Designing a minibinder against a gene transfer agent family protein

A phenylalanine on a target helix lies at the heart of this site, among other aromatic rings and near a positively charged patch. The target is a gene transfer agent family protein from Hyphomicrobiales, possibly one domain of it, and the binder is a helical protein of 64 residues. All structures and binding effects here are predicted by computer, and none has been measured.

Target sequence: MSKPNLKAEFVSEWADGEFLFALKAGQIEELEKICDEGIGKIAFRCFSGTDFTYKHVRETIRLALIGGGMPAVEAERKAKTYIDGCPIDHQGDPFSNLKTARKVLQAVYFGWEDLPPLGEAEAGETPATEPTSETSEQPS

Starting binder: SAKERAVRATMDFGLRYPGERRLARQIVEIVSEERDPEILAEMAEIVDGHSPDEIVLRLAELLQ

Predicted structure:
């Protein structure tokens, strides 16, 4: 029967559209190879915002687009257009490159499901109704 | 730094309580965006020192 579906994938706005981001096992291995470190350290650096490199953000996004089904040549073109030479983050942009890479890495490390703000969810945190179903506001 | 400690605490929490992945992700999302080092230090202490139910209550109070 179906188990709770905590997938390492999600749909989000980024750059010029809305895309599926999925850093699957093959992409994770490639990311670790490119960055020469393990996925846990990559995630830690990006979440903390210290000691991450431009490569961490760029390759996380590029590989997640590929894992979500984007052709590799197209994913590289998007990275060149919207990441290379662009601000890595800016105040008030929930879809910045850094924030997008963080969401990809959250999905890998914890799984993804749409979440309300912490204070709003606590009262209904166990609606048990559908932890295995998908009352998410975000498509995934 | 205070953010690094809070991020580390949250990732460790996710390993300690694998059934609380939803909560761990909520916390890391908040921690990643928080810039006040005093709030970050308190978040780290809360996450590191309490059970999941207590963490929810204390973080909600802190961040009201």
């Amino acid at each position: 029967m179906s188990k709770p579906n905590l997938k390492a994938e999600f749909v989000s706005e980024w750059a010029d559209g809305e895309f599926l981001f999925a850093l699957k096992a093959g992409q994770i291995e490639e990311l670790e190879k490119i960055c020469d470190e393990g996925i846990g350290k990559i995630a830690f650096r990006c979440f903390s915002g210290t000691d991450f490199t431009y490569k961490h953000v760029r390759e996380t996004i590029r590989l997640a687009l590929i894992g979500g089904g984007m052709p590799a040549v197209e994913a590289e073109r998007k990275a060149k257009t919207y990441i290379d030479g662009c601000p890595i983050d800016h105040q008030g942009d929930p879809f910045s490159n850094l924030k997008t890479a963080r969401k990809v890495l959250q999905a890998v490390y914890f799984g993804w499901e749409d979440l309300p703000p912490l204070g709003e969810a606590e009262a209904g945190e166990t609606p048990a109704t559908e932890p295995t179903s998908e009352t998410s506001e975000q498509p995934s | 730094s205070a953010k690094e400690r809070a991020v580390r605490a949250t990732m460790d929490f996710g390993l300690r309580y694998p059934g609380e992945r939803r909560l761990a992700r909520q916390i890391v999302e908040i921690v990643s965006e928080e810039r006040d080092p005093e709030i970050l230090a308190e978040m780290a202490e809360i996450v590191d020192g309490h059970s999941p139910d207590e963490i929810v209550l204390r973080l909600a109070e802190l961040l009201q």

That phenylalanine is the target's F47. The binder's first helix lies across it and F44, while the second runs past the target's R102, Q106 and F110 and meets the loop carrying W112, E113 and L115. Every mutation is in the binder, and each trial is made from and compared with the best design so far.

Q: What does R35K do, in the loop after the second helix?

A: Predicted binding is about unchanged, so the starting design stays. Arginine hydrogen bonds to the target's Q91, whereas lysine finds no lasting partner, which suggests that this bond contributes little.

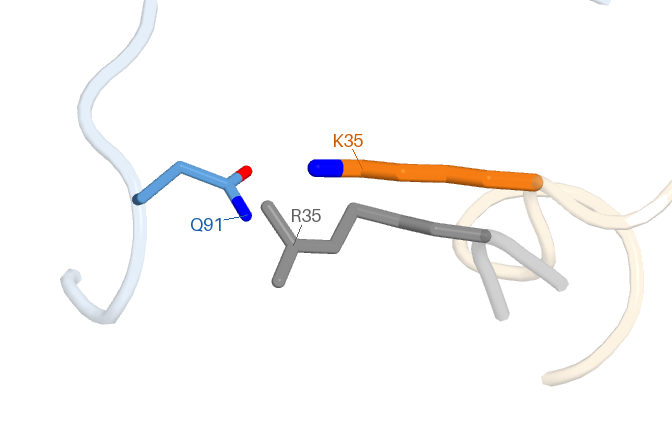
R35K is shown beside the target's Q91, with the old side chain gray, the new one orange and the target residue blue. Here and below, any dashes link polar atoms that lie close in one sampled model; only those that persist from model to model count as bonds in the text.

Q: What comes of L15A/G49N, in the first and third helices?

A: The pair brings a predicted gain and is carried forward. L15 only grazes the target's Y109, and A15 has no stable contact; neither does position 49, before or after. The contacts do not explain the gain, and neither mutation can be credited alone.

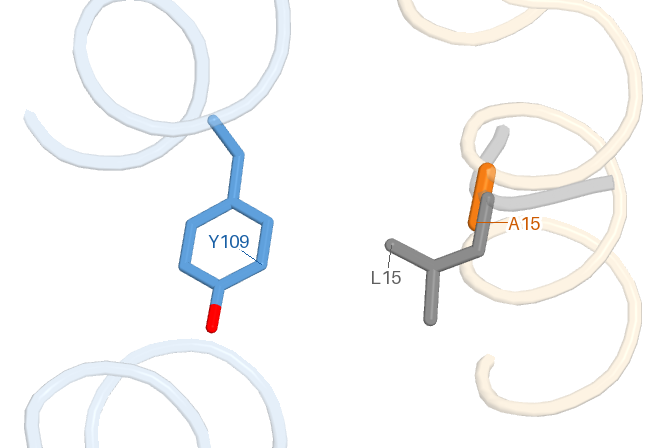
L15A is shown with the target's Y109.

Q: How does R25K fare, in the second helix?

A: It causes a large predicted loss. Arginine rests against the target's Q106, F110 and W112. Lysine keeps Q106 and F110 and forms a salt bridge with E113, but leaves W112. Arginine's broad, flat tip probably suits this aromatic surface in a way that charge alone cannot replace.

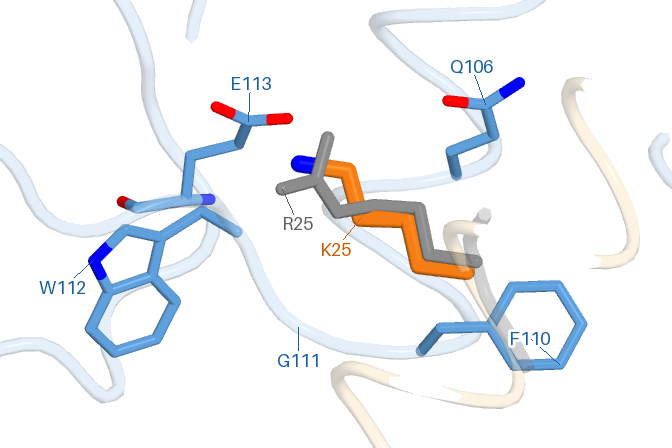
R25K is shown among the target's Q106, F110, W112 and E113.

Q: What about V28L/E33D, along the same helix?

A: The predicted loss is large, and the binder shifts. L28 meets the target's F47, Q106 and F110 just as valine does, though its bulk may crowd them. The shorter D33 gives up the salt bridge to the target's R102 and only brushes K99. Either mutation could be responsible.

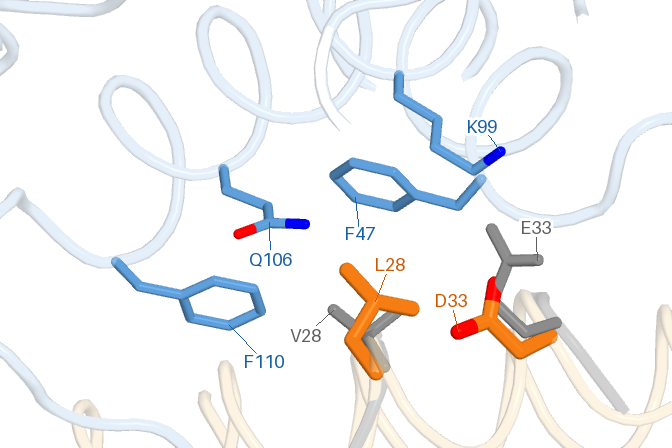
V28L/E33D is shown with the target's F47, K99, Q106 and F110, the old binder laid onto the new pose.

Q: What happens when E29D shortens another acid on that helix?

A: A predicted loss follows. Glutamate makes only faint contact with the target's Q106, while aspartate hydrogen bonds to it. Aspartate's lower preference for helices may outweigh the new bond.

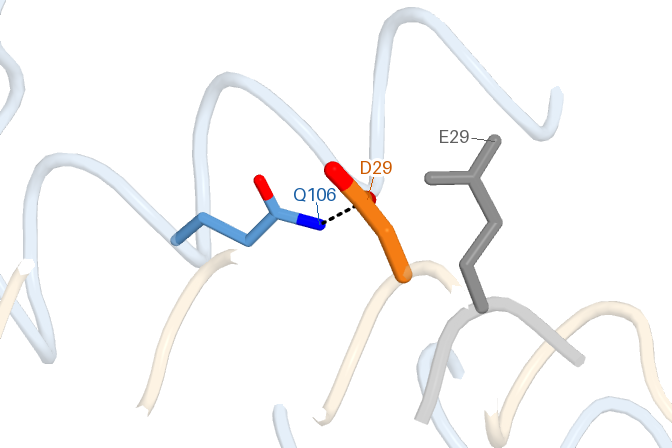
E29D is shown beside the target's Q106.

Q: How does F13Y/R22L turn out, in the first and second helices?

A: It gives a large predicted gain and becomes the best design so far. Position 13 has no regular target contact either way. Position 22 trades a salt bridge with the target's E113 for hydrophobic contact with L115. The binder moves: its R25 and Q26 hydrogen bond to the target backbone at E113 and P116 respectively, and its I30 reaches L118. Meanwhile its K3 and V28 leave the target's S48 and Q106. A closer fit along the target loop is a plausible cause, although neither mutation is tested alone.

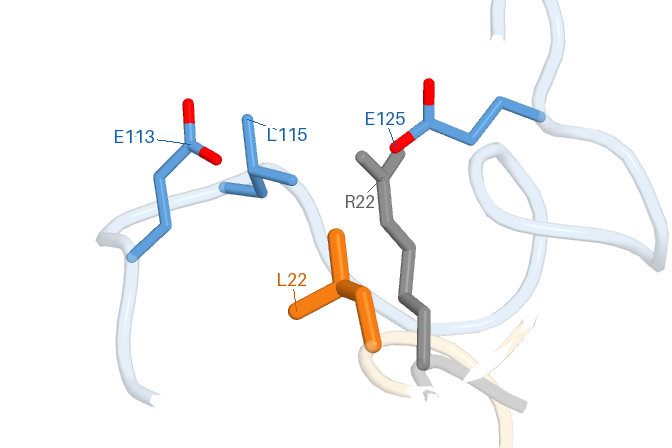
R22L is shown with the target's E113, L115 and E125, the old binder laid onto the new pose.

Q: What is the effect of Q26R, in the second helix?

A: There is little predicted change, and Q26 stays. Arginine drops the bond to the target's P116 backbone, and the binder's R25 and I30 lose their links to E113 and L118. The contacts leave it unclear why this costs so little.

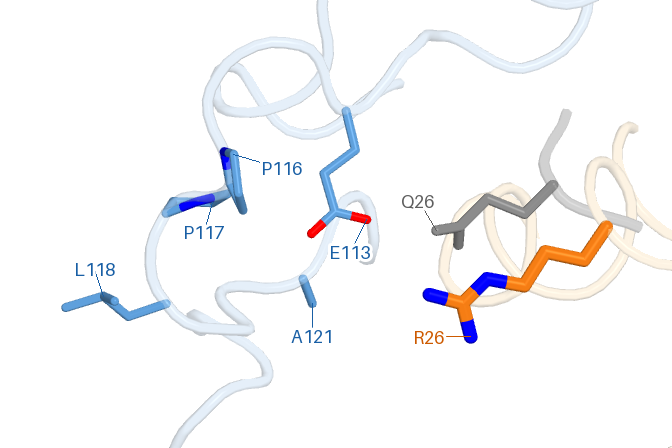
Q26R is shown near the target's E113, P116 and L118.

Q: What does E20G/E33Y do, in a loop and the second helix?

A: The result is a large predicted loss. Position 20 stays off the target. Y33 lies against the target's K99 and R102 but cannot replace glutamate's salt bridges to them, and a new bond from the binder's E29 to Q106 does not compensate. The missing charge is a likely cause, though glycine may also loosen the binder's loop.

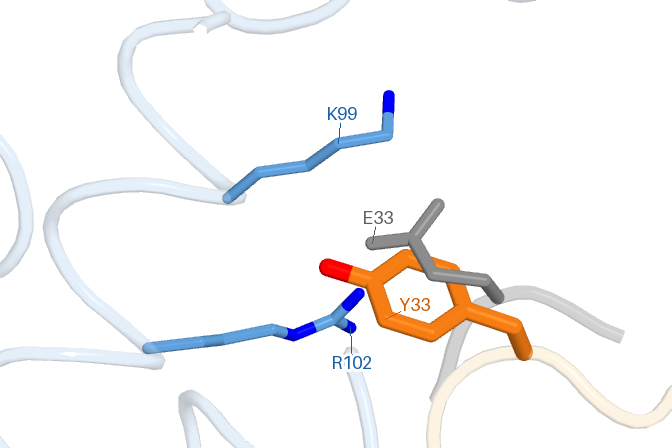
E33Y is shown with the target's K99 and R102.

Q: And R25A/S32D, both in the second helix?

A: This pair incurs a large predicted loss, and the binder can no longer be placed reliably. Beforehand, R25 contacts the target's Q106, F110, W112 and E113 backbone, while S32 hydrogen bonds to the F47 backbone and touches R102. Alanine removes most of arginine's surface, and aspartate lacks serine's hydroxyl donor, so both could contribute.

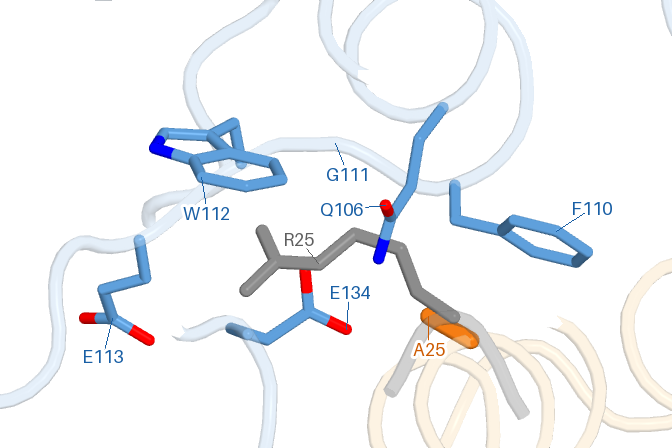
R25A is shown with the target's Q106, F110, W112 and E113.

Q: Where does L23F/E29D lead, on that same helix?

A: It leads to a predicted loss. F23 gives up leucine's light touch on the target's L118 and E122, and D29 again bonds to Q106. Added contacts from the binder's K3, L22 and V28 are not enough. Since E29D is unfavorable alone, it may account for the result.

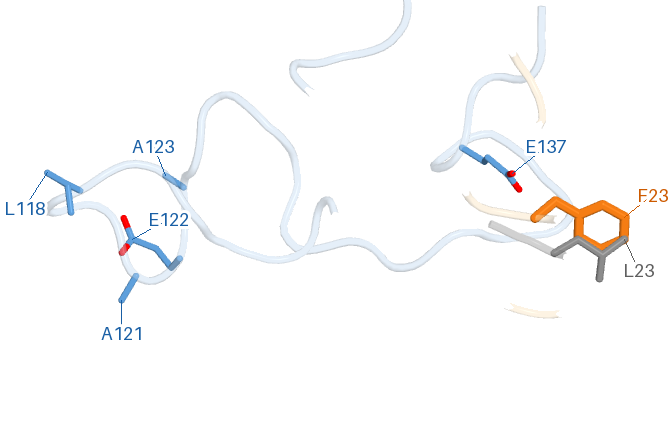
L23F is shown near the target's L118, A121 and E122.

Q: How does L63A fare, at the end of the fourth helix?

A: A large loss is predicted. Leucine merely skims the target's L118, and alanine loses that contact. The binder shifts, returning its K3 and V28 to the target's S48 and Q106. So faint a contact hardly explains the loss; leucine may help support the binder's own fold.

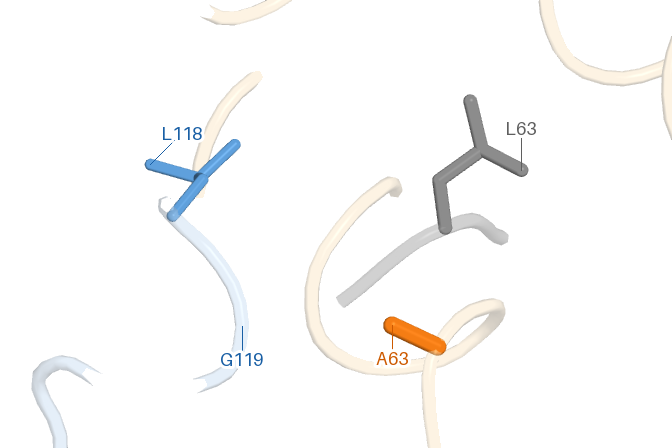
L63A is shown with the target's L118 and G119, the old binder laid onto the new pose.

Q: What comes of V7I/R25Q, in the first and second helices?

A: Together they give a predicted loss. I7 retains valine's contacts with the target's F44, F47 and S48. Q25 still lies against the target's Q106, F110 and W112, but hydrogen bonds to Q106 in place of the E113 backbone. Keeping W112 might be why this costs less than R25K, although V7I clouds the comparison.

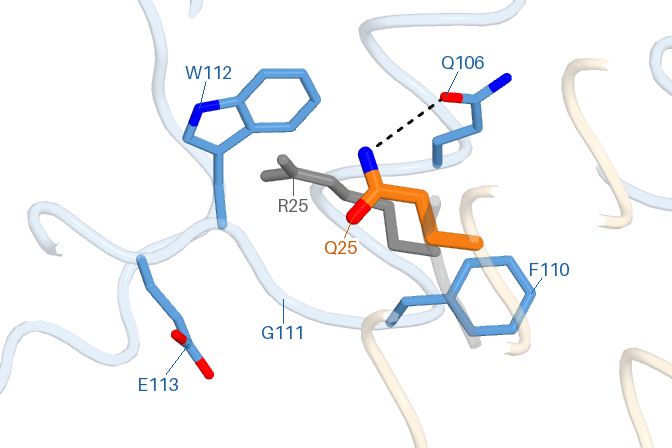
R25Q is shown among the target's Q106, F110, W112 and E113.

Q: What about L23R/E29F, in the second helix?

A: The trial ends in a large predicted loss. R23 loses leucine's marginal contacts, while F29 settles against the target's Q106. The binder's E4 also reaches S48, and its R25 bonds to the G111 backbone. These added contacts do not account for the outcome.

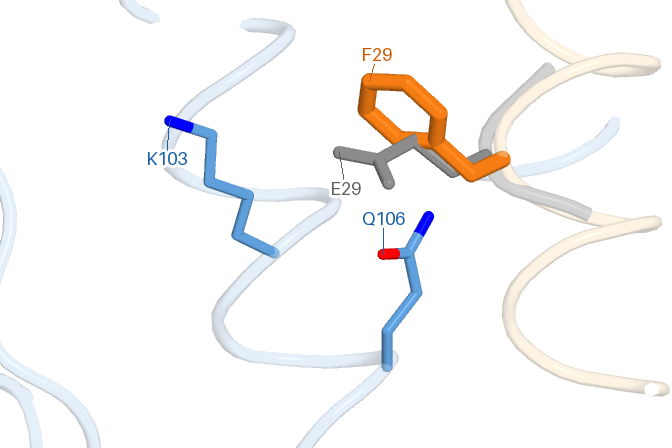
E29F is shown with the target's K103 and Q106.

Q: What follows from E4D/E20V, in the first helix and the loop after it?

A: There is a predicted loss. D4 keeps glutamate's contact with the target's F44 and its bond to T50, adds a bond to S48, and no longer sits close to the acidic D51. Position 20 remains uninvolved. The cost may lie within the binder, perhaps in a less stable helix or loop.

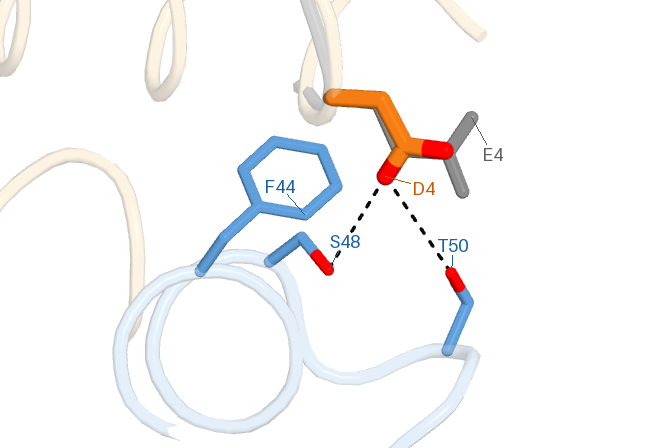
E4D is shown with the target's F44, S48 and T50.

Q: What does Q26V do to the design?

A: It produces a large predicted loss. The bond to the target's P116 backbone disappears and the binder shifts, with its L22, R25 and I30 losing their holds on L115, E113 and L118. Arginine drops the same P116 bond at little cost, so valine's short, branched shape, less suited to a helix, is the likelier problem.

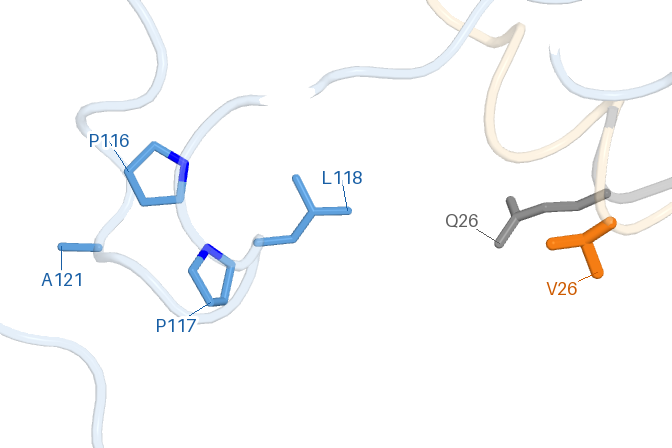
Q26V is shown near the target's P116, P117 and L118, the old binder laid onto the new pose.

Q: How does V7A/Q26Y turn out?

A: The predicted loss is large, with no dependable bound arrangement to inspect. Alanine offers less surface than valine to the target's F44, F47 and S48, and tyrosine may fit poorly where glutamine bonds to P116. Their effects cannot be separated.

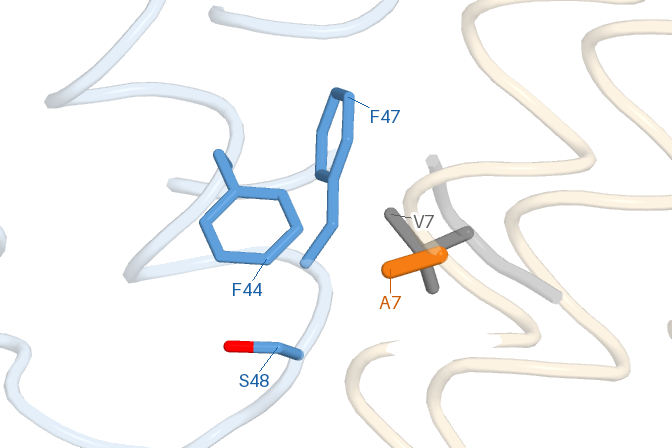
V7A is shown with the target's F44, F47 and S48.

Q: What is the effect of E4Y/L23I, in the first and second helices?

A: They bring a large predicted loss. Y4 stays against the target's F44 but loses the hydrogen bond to T50. I23 lacks leucine's faint contacts, and the binder's Q26 and I30 let go of P116 and L118. Weakening at either edge of the site could be the cause.

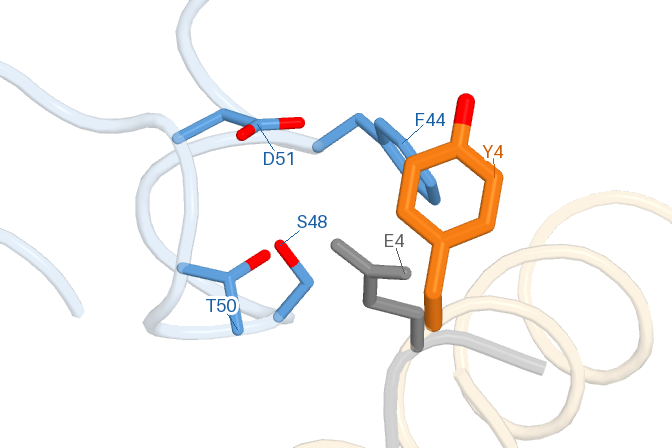
E4Y is shown with the target's F44, S48, T50 and D51.

Q: What happens with M11V, in the first helix?

A: A large predicted loss results. Methionine spans the target's A43, F44, F47 and Y109, whereas valine reaches only F47 and Y109. The binder's E4 picks up S48, but this hydrophobic patch seems to need a long, flexible side chain.

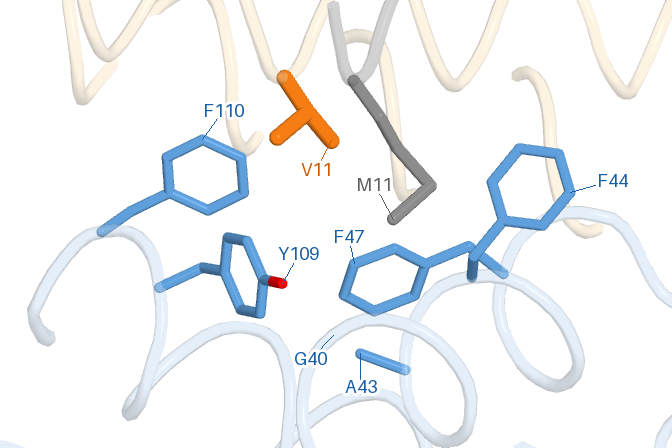
M11V is shown among the target's A43, F44, F47 and Y109.

Q: How does T10L fare, in the same helix?

A: It yields a predicted gain and is kept. Threonine and leucine alike only graze the target's F110, while the binder's E4 is no longer close to the like charge of D51. Less repulsion or leucine's stronger helix preference may help, as its direct contacts explain little.

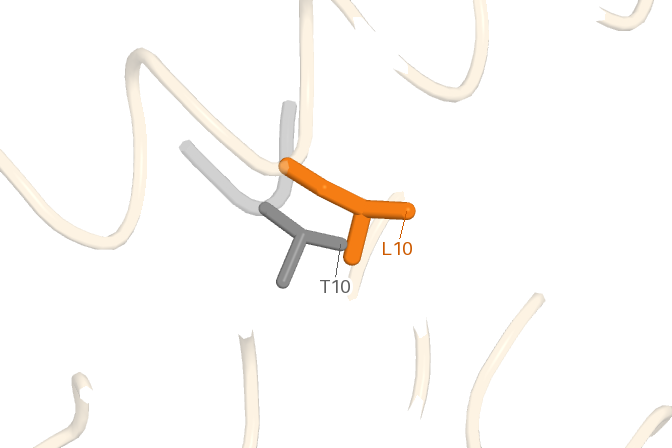
T10L is shown with no target residue close enough to draw.

The best design overall carries T10L/F13Y/L15A/R22L/G49N. It shows a large predicted gain over the start, and its interface is modelled with confidence.

Final binder: SAKERAVRALMDYGARYPGERLLARQIVEIVSEERDPEILAEMAEIVDNHSPDEIVLRLAELLQ

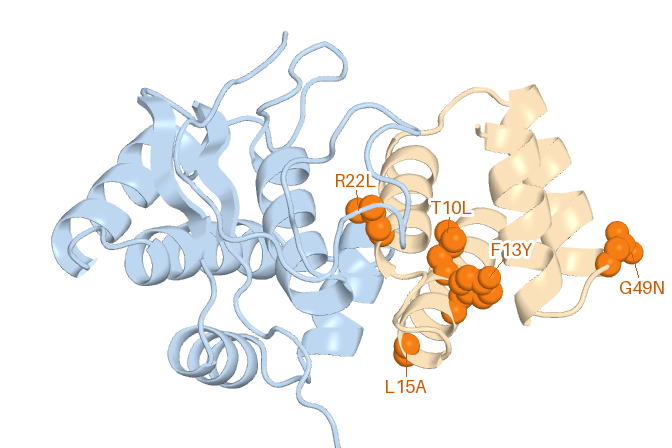
The final complex is shown with the target pale blue, the binder pale orange and the side chains that differ from the start as orange spheres.

Q: What does this target want from a binder?

A: The predictions favor hydrophobic cover for the target's F44, F47, Y109 and F110, supplied by the binder's long M11 and compact V7 and V28. They favor arginine at binder position 25, against the target's Q106, F110 and W112. Around this center, the binder's E4 bonds to T50, its S32 bonds to the F47 backbone, its E33 pairs with K99 and R102, and its L22 rests on L115. The evidence is clearest for M11 and R25, since the others change only in pairs. On the binder's periphery, leucine is favored at 10 and 63, glutamine or arginine serves at 26, and arginine or lysine at 35.

The predictions disfavor valine at binder positions 11 and 26, lysine at 25, aspartate at 29 and alanine at 63, and, less certainly, replacing E4 or E33. An extra hydrogen bond or salt bridge is no guarantee of a predicted gain, particularly when it may cost packing or helix stability.